Scientist: An arginine on an exposed strand stands out at this site on bacterial 7,8-dihydroneopterin aldolase, with leucines and an aspartate nearby.

The target sequence is: MRDQPLDEIQIRDLLLRCVIGINDWERDIKQDVLINVTLYADLSAACASDHITDTIDYFTLCERISAHVEGSEHLLVEAMAEHLAGLCLEDPRVVRCRVSVEKPGALRFAQSVGVAIHRSRD

The starting minibinder, 93 residues long, is: GKTFEQKIEDLKEDIAALGSGYYDEFYKAKYQLWALYYEALAARRDGEGVSGIERQLDKAFNAAMAKFSNVEYRNQLRRLHNIFKRMAMSPNR

Predicted starting complex, target first:
């Protein structure tokens, strides 16, 4: 694990629709999912050069996350989050990521329910 | 990935597949808000004004809030409406 703080790239409040959940009634409807991603990386090269090639292509990552989620039928938000973390770590410059998947309003008296996972390259 | 137009068509199909109960009517209302959101995004992509679509979104939201008393349903509608207004009301780039 690295001791030095890493820079962050954030995809905040990506709202998508998909089939998600274990209940029979959930298998026939699309629910809202709210996704938050943080990529931890050293961004100093991009900060110095101002060249697009020196940074992580978070636009393409966002497109891939959206495509996966909207086409998916996961039973568990944990499984969805794991898959998204795998996408985040495909660029070797991403050292670590945090992926959050929430179902807004899925519980009667809670704003949302969901998971956040952390995954590292090492 | 799917275009905004393809997402709108998926939403129309999802709405058409729903029945007529209280539960089904909630999801129809929610999916209508989603469809208007994608219509606004498509209009912005094309350099078109969104004020007409925004008025339709507000009208659909207000109608749904008047119809549904379930707290979870109302919270979901509010969250979507807030996010959709934020994304549609932002200055174009």
């Amino acid at each position: 694990m690295r001791d030095q703080p890493l820079d962050e790239i954030q995809i905040r409040d990506l709202l998508l629709r998909c089939v998600i959940g274990i209940n029979d009634w959930e298998r026939d409807i699309k629910q809202d999912v709210l996704i938050n991603v943080t990529l931890y990386a050293d961004l100093s090269a991009a900060c110095a050069s101002d060249h697009i090639t020196d940074t992580i292509d978070y636009f393409t990552l966002c497109e891939r996350i959206s495509a996966h989620v909207e086409g998916s039928e996961h039973l568990l938000v944990e499984a969805m989050a794991e898959h998204l973390a795998g996408l985040c770590l495909e660029d070797p410059r991403v050292v670590r990521c945090r992926v959050s998947v929430e179902k807004p309003g899925a519980l009667r008296f809670a704003q949302s329910v969901g998971v956040a996972i952390h995954r590292s390259r090492d | 990935g799917k275009t905004f137009e393809q997402k709108i068509e998926d939403l129309k199909e999802d709405i058409a597949a729903l029945g007529s109960g209280y539960y089904d009517e909630f999801y129809k209302a929610k999916y209508q808000l989603w469809a208007l959101y994608y219509e606004a995004l498509a209009a912005r992509r094309d350099g078109e004004g969104v004020s007409g679509i925004e008025r339709q979104l507000d009208k659909a939201f207000n109608a749904a809030m008047a119809k549904f008393s379930n707290v979870e349903y109302r919270n979901q509608l509010r969250r979507l409406h807030n996010i959709f207004k934020r994304m549609a009301m932002s200055p174009n780039r």

How do they meet?

Colleague: All structures and effects on binding here are computed from a model of the interface, not measured. That arginine is the target's Arg17, contacted by binder Leu11, Asp14, Tyr31 and Trp34 from the first two helices. The binder's fourth helix covers target Leu15 and reaches the loop around Arg108.

Scientist: The first round is Leu80Lys. In that fourth helix, binder Leu80 rests against target Leu15 and Asp32. What happens?

Colleague: Predicted binding is reduced. The binder adopts a different pose, where the lysine has no stable target contact. A charge may be a poor replacement for hydrophobic packing here. The starting design remains the baseline, the best so far, on which each substitution is made.

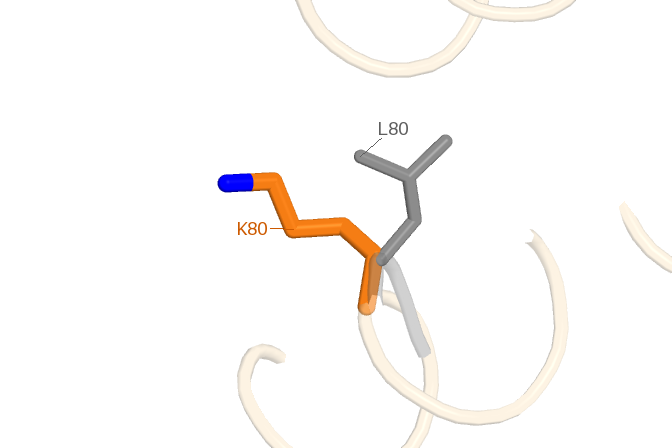
Leu80Lys, with the old binder laid onto the new pose, the old side chain gray and the new one orange; target residues, otherwise blue, are too distant to be drawn. Only one of the repeated predictions is pictured each time, with dashes for its possible hydrogen bonds; a bond that most other predictions lack is treated as absent in the text.

Scientist: What about Leu80Ile, at the same spot beside target Leu15 and Asp32?

Colleague: Predicted affinity is much lower, and no reliable pose emerges. Isoleucine is also hydrophobic but branches closer to the backbone, which suggests that shape matters here.

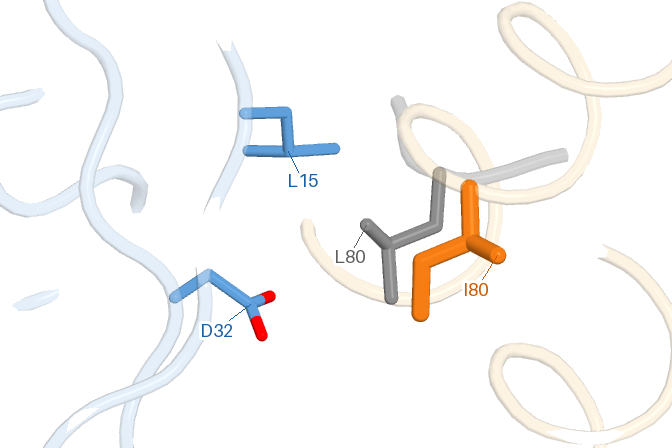
Leu80Ile laid onto the earlier design's pose, with target Leu15 and Asp32.

Scientist: And if Leu80Glu replaces that leucine with an acid?

Colleague: It is predicted to be strongly deleterious. The binder cannot be placed with confidence, but a carboxylate would plausibly repel target Asp32 and pack poorly against Leu15.

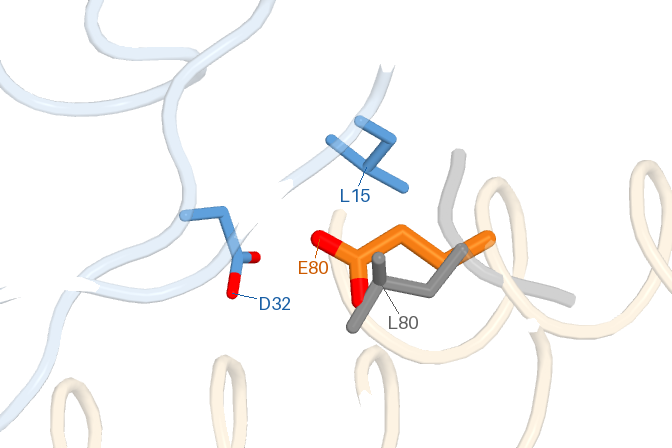
Leu80Glu superimposed on the earlier design's pose, beside target Leu15 and Asp32.

Scientist: In the binder's first helix, Leu11 lies against target Arg17. How does Leu11Phe fare?

Colleague: The modelled interface deteriorates sharply, leaving no dependable pose to inspect. Aromatic rings can stack on arginine, but this position may lack room for one.

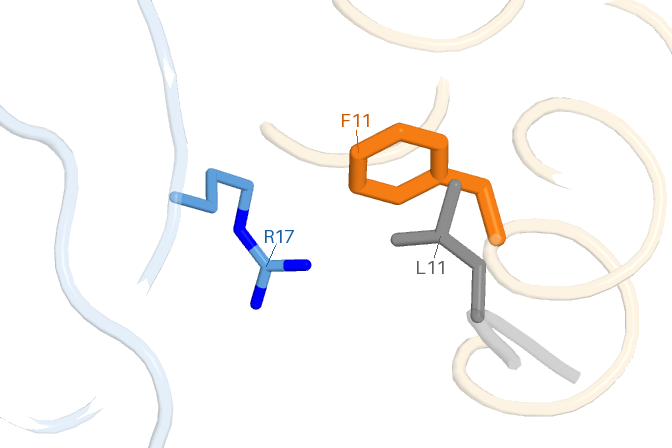
Leu11Phe, shown with target Arg17.

Scientist: Binder Phe84, in the fourth helix, touches target Leu15. What does Phe84Leu do?

Colleague: It is expected to reduce affinity. The leucine still reaches Leu15, and binder Met87 gains contact with target Asp13 and Leu15. However, packing is lost between binder Leu80 and target Leu15, and between binder Lys30 and target Asp32. The larger ring may support the surrounding fit better.

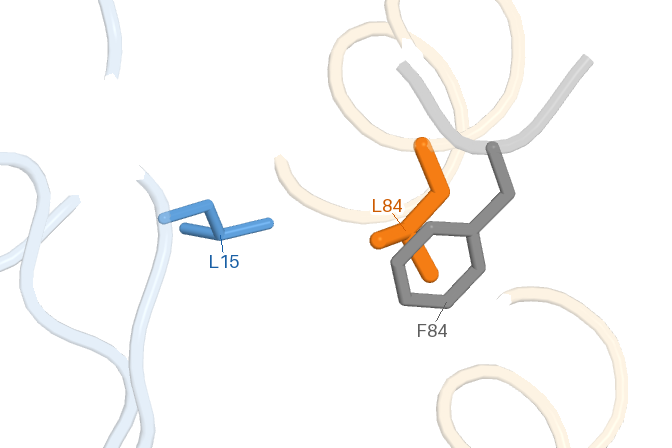
Phe84Leu, shown with target Leu15.

Scientist: In the second helix, binder Tyr31 leans on target Arg17 and hydrogen-bonds to the backbone of target Lys30. What comes of Tyr31Trp?

Colleague: Predicted binding is essentially unchanged, so tyrosine stays. Tryptophan packs against both target residues without that hydrogen bond, and binder Asp14 loses its packing against target Lys30. The gains and losses may cancel.

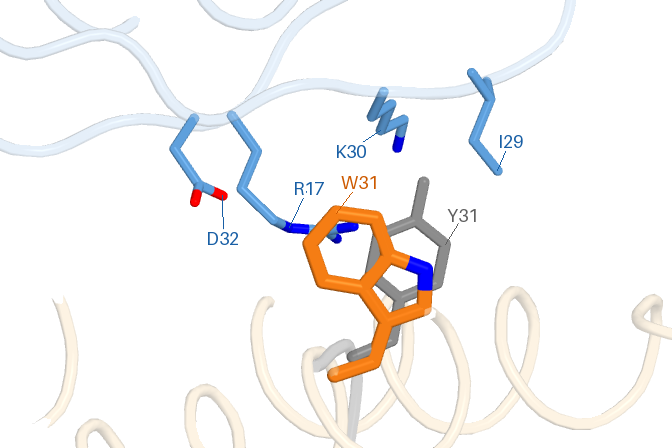
Tyr31Trp among target Arg17, Ile29, Lys30 and Asp32.

Scientist: Binder Tyr23, in the same helix, sits against target Trp25 and Ile29. What about Tyr23Arg?

Colleague: Predicted binding is greatly improved, and this becomes the baseline. Arginine touches the same two residues, so the contacts alone don't explain the gain. Its hydrocarbon stem may preserve the packing while its charge suits nearby target acids such as Asp28.

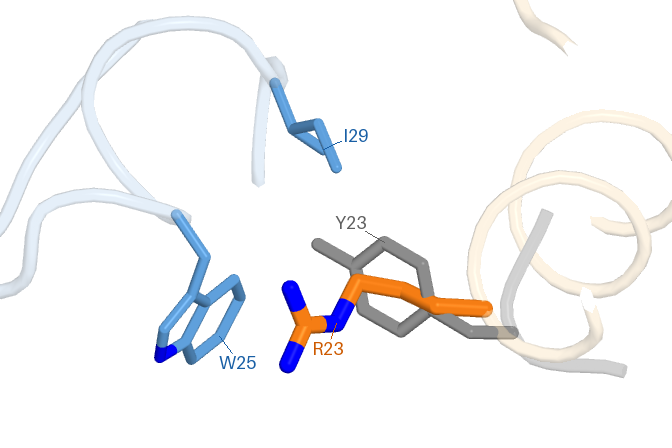
Tyr23Arg, shown with target Trp25 and Ile29.

Scientist: With Arg23 in place, this round is Leu80Tyr, again replacing the leucine that meets target Leu15 and Asp32. What is the result?

Colleague: Predicted affinity is far lower. Tyrosine keeps both contacts and hydrogen-bonds to Asp32, while binder Ile83 reaches target Asp13. But the pose shifts: binder Leu11 leaves target Arg17, and binder Asp14 loses its salt bridge and packing with target Lys30. Accommodating the ring seems to pull the first helix out of position.

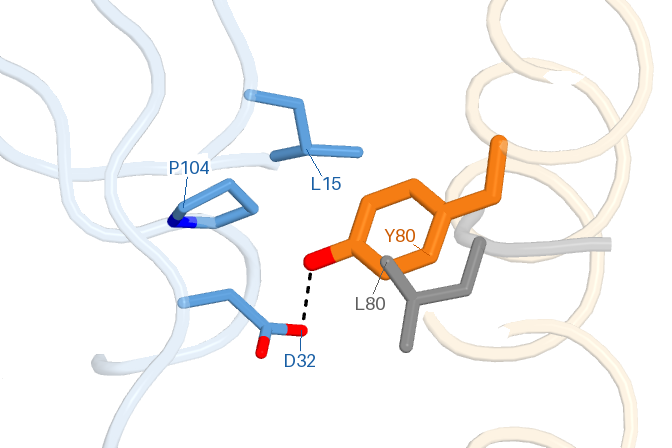
Leu80Tyr, shown with target Leu15, Asp32 and Pro104.

Scientist: Leu11Gly removes a binder side chain lying against target Arg17. How does that compare with the baseline?

Colleague: The modelled interface deteriorates. Glycine hardly reaches Arg17, and binder Tyr31 also loses its packing there. The cause may lie less in those contacts than in glycine's flexibility, which tends to destabilize helices.

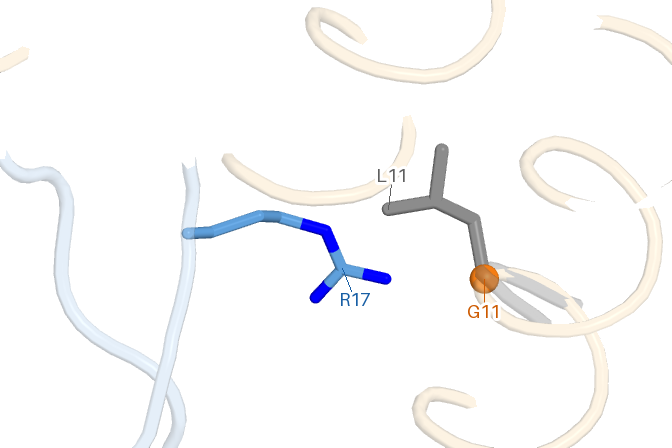
Leu11Gly, shown with target Arg17.

Scientist: Binder Lys7, in the first helix, forms a salt bridge with Glu70 on a target helix. What follows from Lys7Arg?

Colleague: It is expected to enhance affinity, and it joins Arg23 in the baseline. The salt bridge persists, and elsewhere binder Glu72 gains packing against target Leu107. Arginine's broad guanidinium group may pair with the carboxylate in a more favorable geometry.

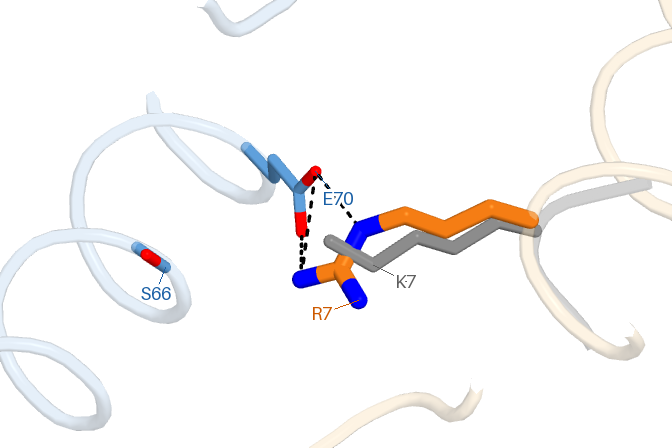
Lys7Arg, shown with target Ser66 and Glu70.

Scientist: Binder Met87, in the fourth helix, only grazes target Asp13. What happens with Met87Arg?

Colleague: Predicted binding is greatly reduced. Arginine packs against Asp13 and hydrogen-bonds to its backbone, and binder Arg79 gains contact with target Gln111. Meanwhile binder Glu72 loses packing with target Leu107 and Arg108, as does binder Lys30 with target Asp32. The local gain appears to cost a better fit elsewhere.

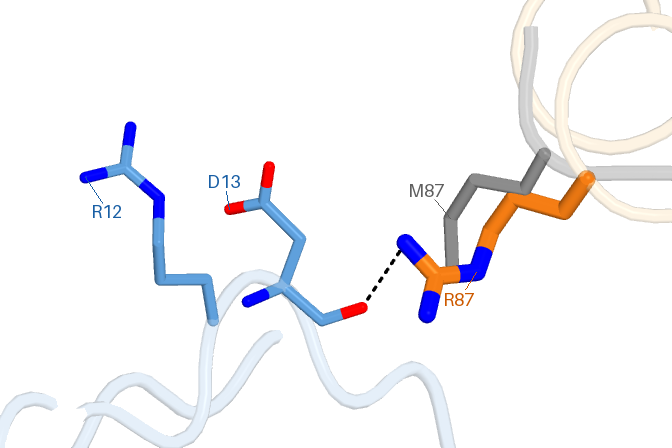
Met87Arg, shown with target Arg12 and Asp13.

Scientist: Back at the binder leucine touching target Arg17, how does Leu11Tyr do?

Colleague: It is predicted to be highly deleterious. Tyrosine still contacts Arg17, but a salt bridge between binder Arg86 and target Asp13 disappears. Together with phenylalanine, this suggests that a bulky ring here disturbs how the binder sits.

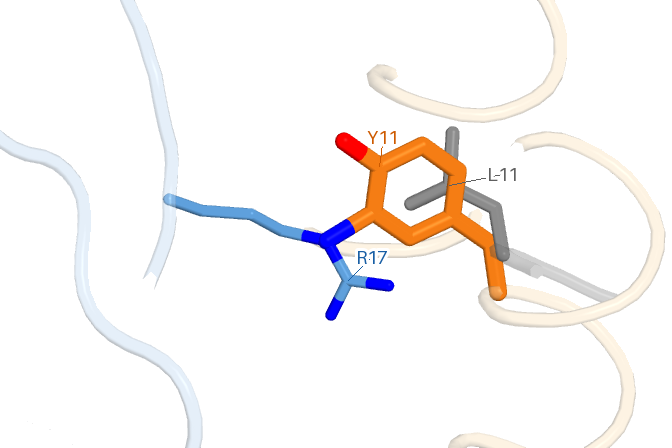
Leu11Tyr, shown with target Arg17.

Scientist: Leu80Asn puts a small amide where leucine meets target Leu15 and Asp32. What is predicted?

Colleague: Predicted affinity is lower. Asparagine hydrogen-bonds to Asp32 but gives up the leucine's packing. Binder Arg7 and Ile83 gain packing with target Glu70 and Leu15, respectively, while binder Val71, Glu72 and Asn75 lose contacts with the target's Leu107 and Arg108 loop. A hydrogen bond apparently cannot replace leucine's nonpolar shape.

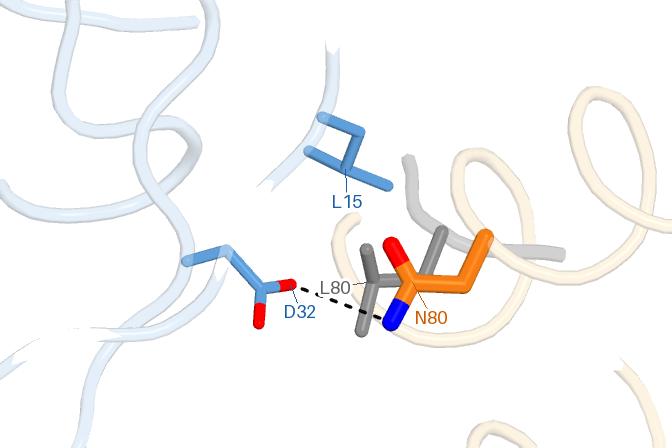
Leu80Asn, shown with target Leu15 and Asp32.

Scientist: Its neighbor, binder Arg79, rests on target Pro104. What does Arg79Phe bring?

Colleague: The modelled interface improves, and Phe79 enters the baseline. The ring contacts target Leu15, Leu34 and Pro104, a hydrophobic patch that probably suits it better than a charged group. Binder Ile83 gains contact with Leu15 as Leu80 loses it, and binder Arg23 adds a hydrogen bond to the backbone of target Trp25.

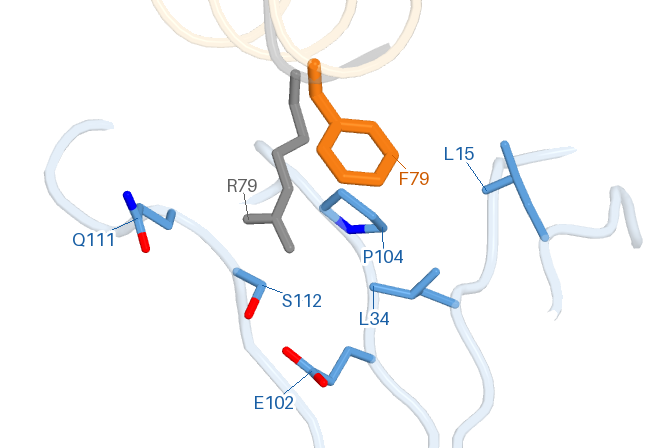
Arg79Phe among target Leu15, Leu34, Glu102, Pro104, Gln111 and Ser112.

Scientist: On that baseline, Leu11Ile changes the branching of the side chain against target Arg17. Does it matter?

Colleague: It is predicted to be neutral, so leucine stays. Isoleucine maintains the contact, although binder Tyr31 loses its own with Arg17. That loss also accompanies glycine, so it is unlikely to explain glycine's penalty by itself.

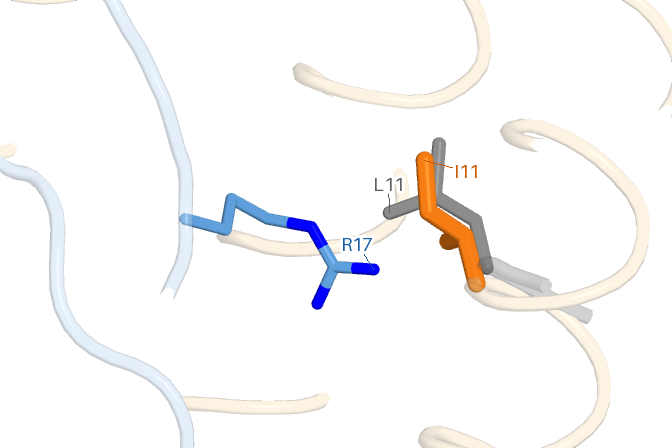
Leu11Ile, shown with target Arg17.

Scientist: Ser69 lies in a binder loop, without lasting contact with the target. What about Ser69Asp?

Colleague: Predicted binding is about the same, and serine is kept. Aspartate makes no persistent contact either, which probably explains why the added charge matters little.

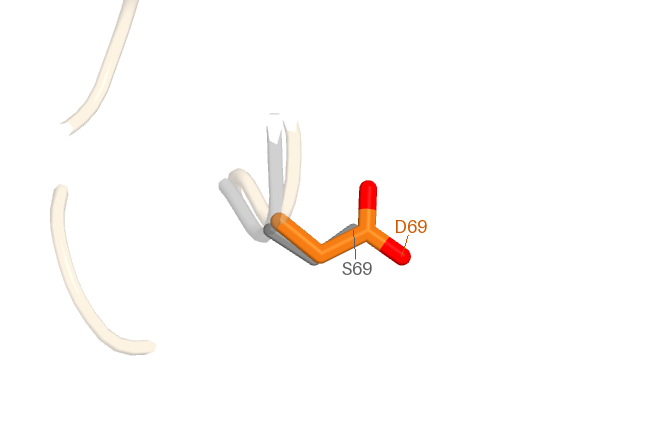
Ser69Asp, with no target residue near enough to be drawn.

Scientist: Leu11Ala shortens the binder side chain touching target Arg17 to a methyl group. How does it fare?

Colleague: Predicted affinity is essentially unchanged, and the baseline stands. Alanine scarcely reaches Arg17, so that packing seems dispensable. Unlike glycine, alanine favors helices, which may account for the difference, though the two are made on different baselines.

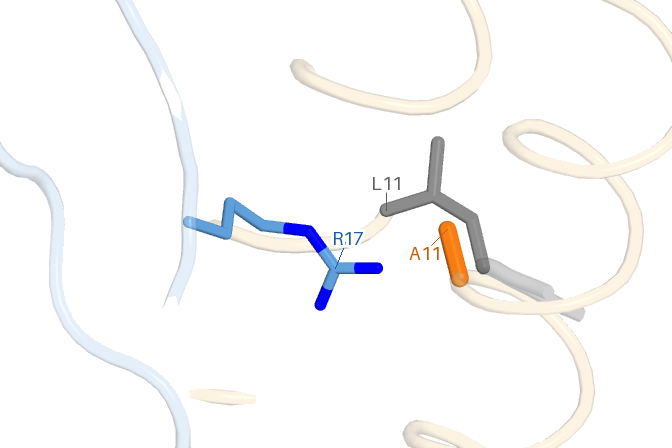
Leu11Ala, shown with target Arg17.

Scientist: Which design is best overall?

Colleague: The one carrying Tyr23Arg, Lys7Arg and Arg79Phe. Its predicted binding is greatly improved over the start, and its interface is modelled with confidence.

Its sequence is: GKTFEQRIEDLKEDIAALGSGYRDEFYKAKYQLWALYYEALAARRDGEGVSGIERQLDKAFNAAMAKFSNVEYRNQLRFLHNIFKRMAMSPNR

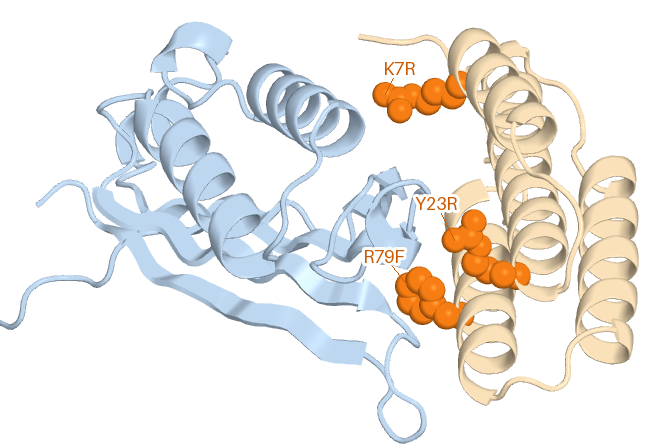
The whole final complex, with the target pale blue, the binder pale orange, and the Lys7Arg, Tyr23Arg and Arg79Phe side chains as orange spheres.

Scientist: So what does this target want from a binder?

Colleague: The predictions favor a hydrophobic center with charged partners around it. Binder Trp34, Phe79, Ile83 and Phe84 gather on target Leu15, with phenylalanine preferred to arginine at 79 and to leucine at 84. Binder position 80, against target Asp32, favors leucine over every alternative tried.

At the edges, arginine is favored at binder position 7, pairing with target Glu70, and especially at 23, which in the final model reaches target Asp28 and the Trp25 backbone. Binder Asp14 forms salt bridges with target Arg17 and Lys30, binder Lys30 with target Asp32, binder Glu72 with target Arg108, and binder Arg86 with target Asp13, though no substitution tests these directly. Either tyrosine or tryptophan serves at binder position 31, and leucine, isoleucine or alanine at 11.

The predictions argue against aromatic rings or glycine at binder position 11, arginine at 87, and charged, polar, bulky or beta-branched replacements at 80, even when they offer a new hydrogen bond.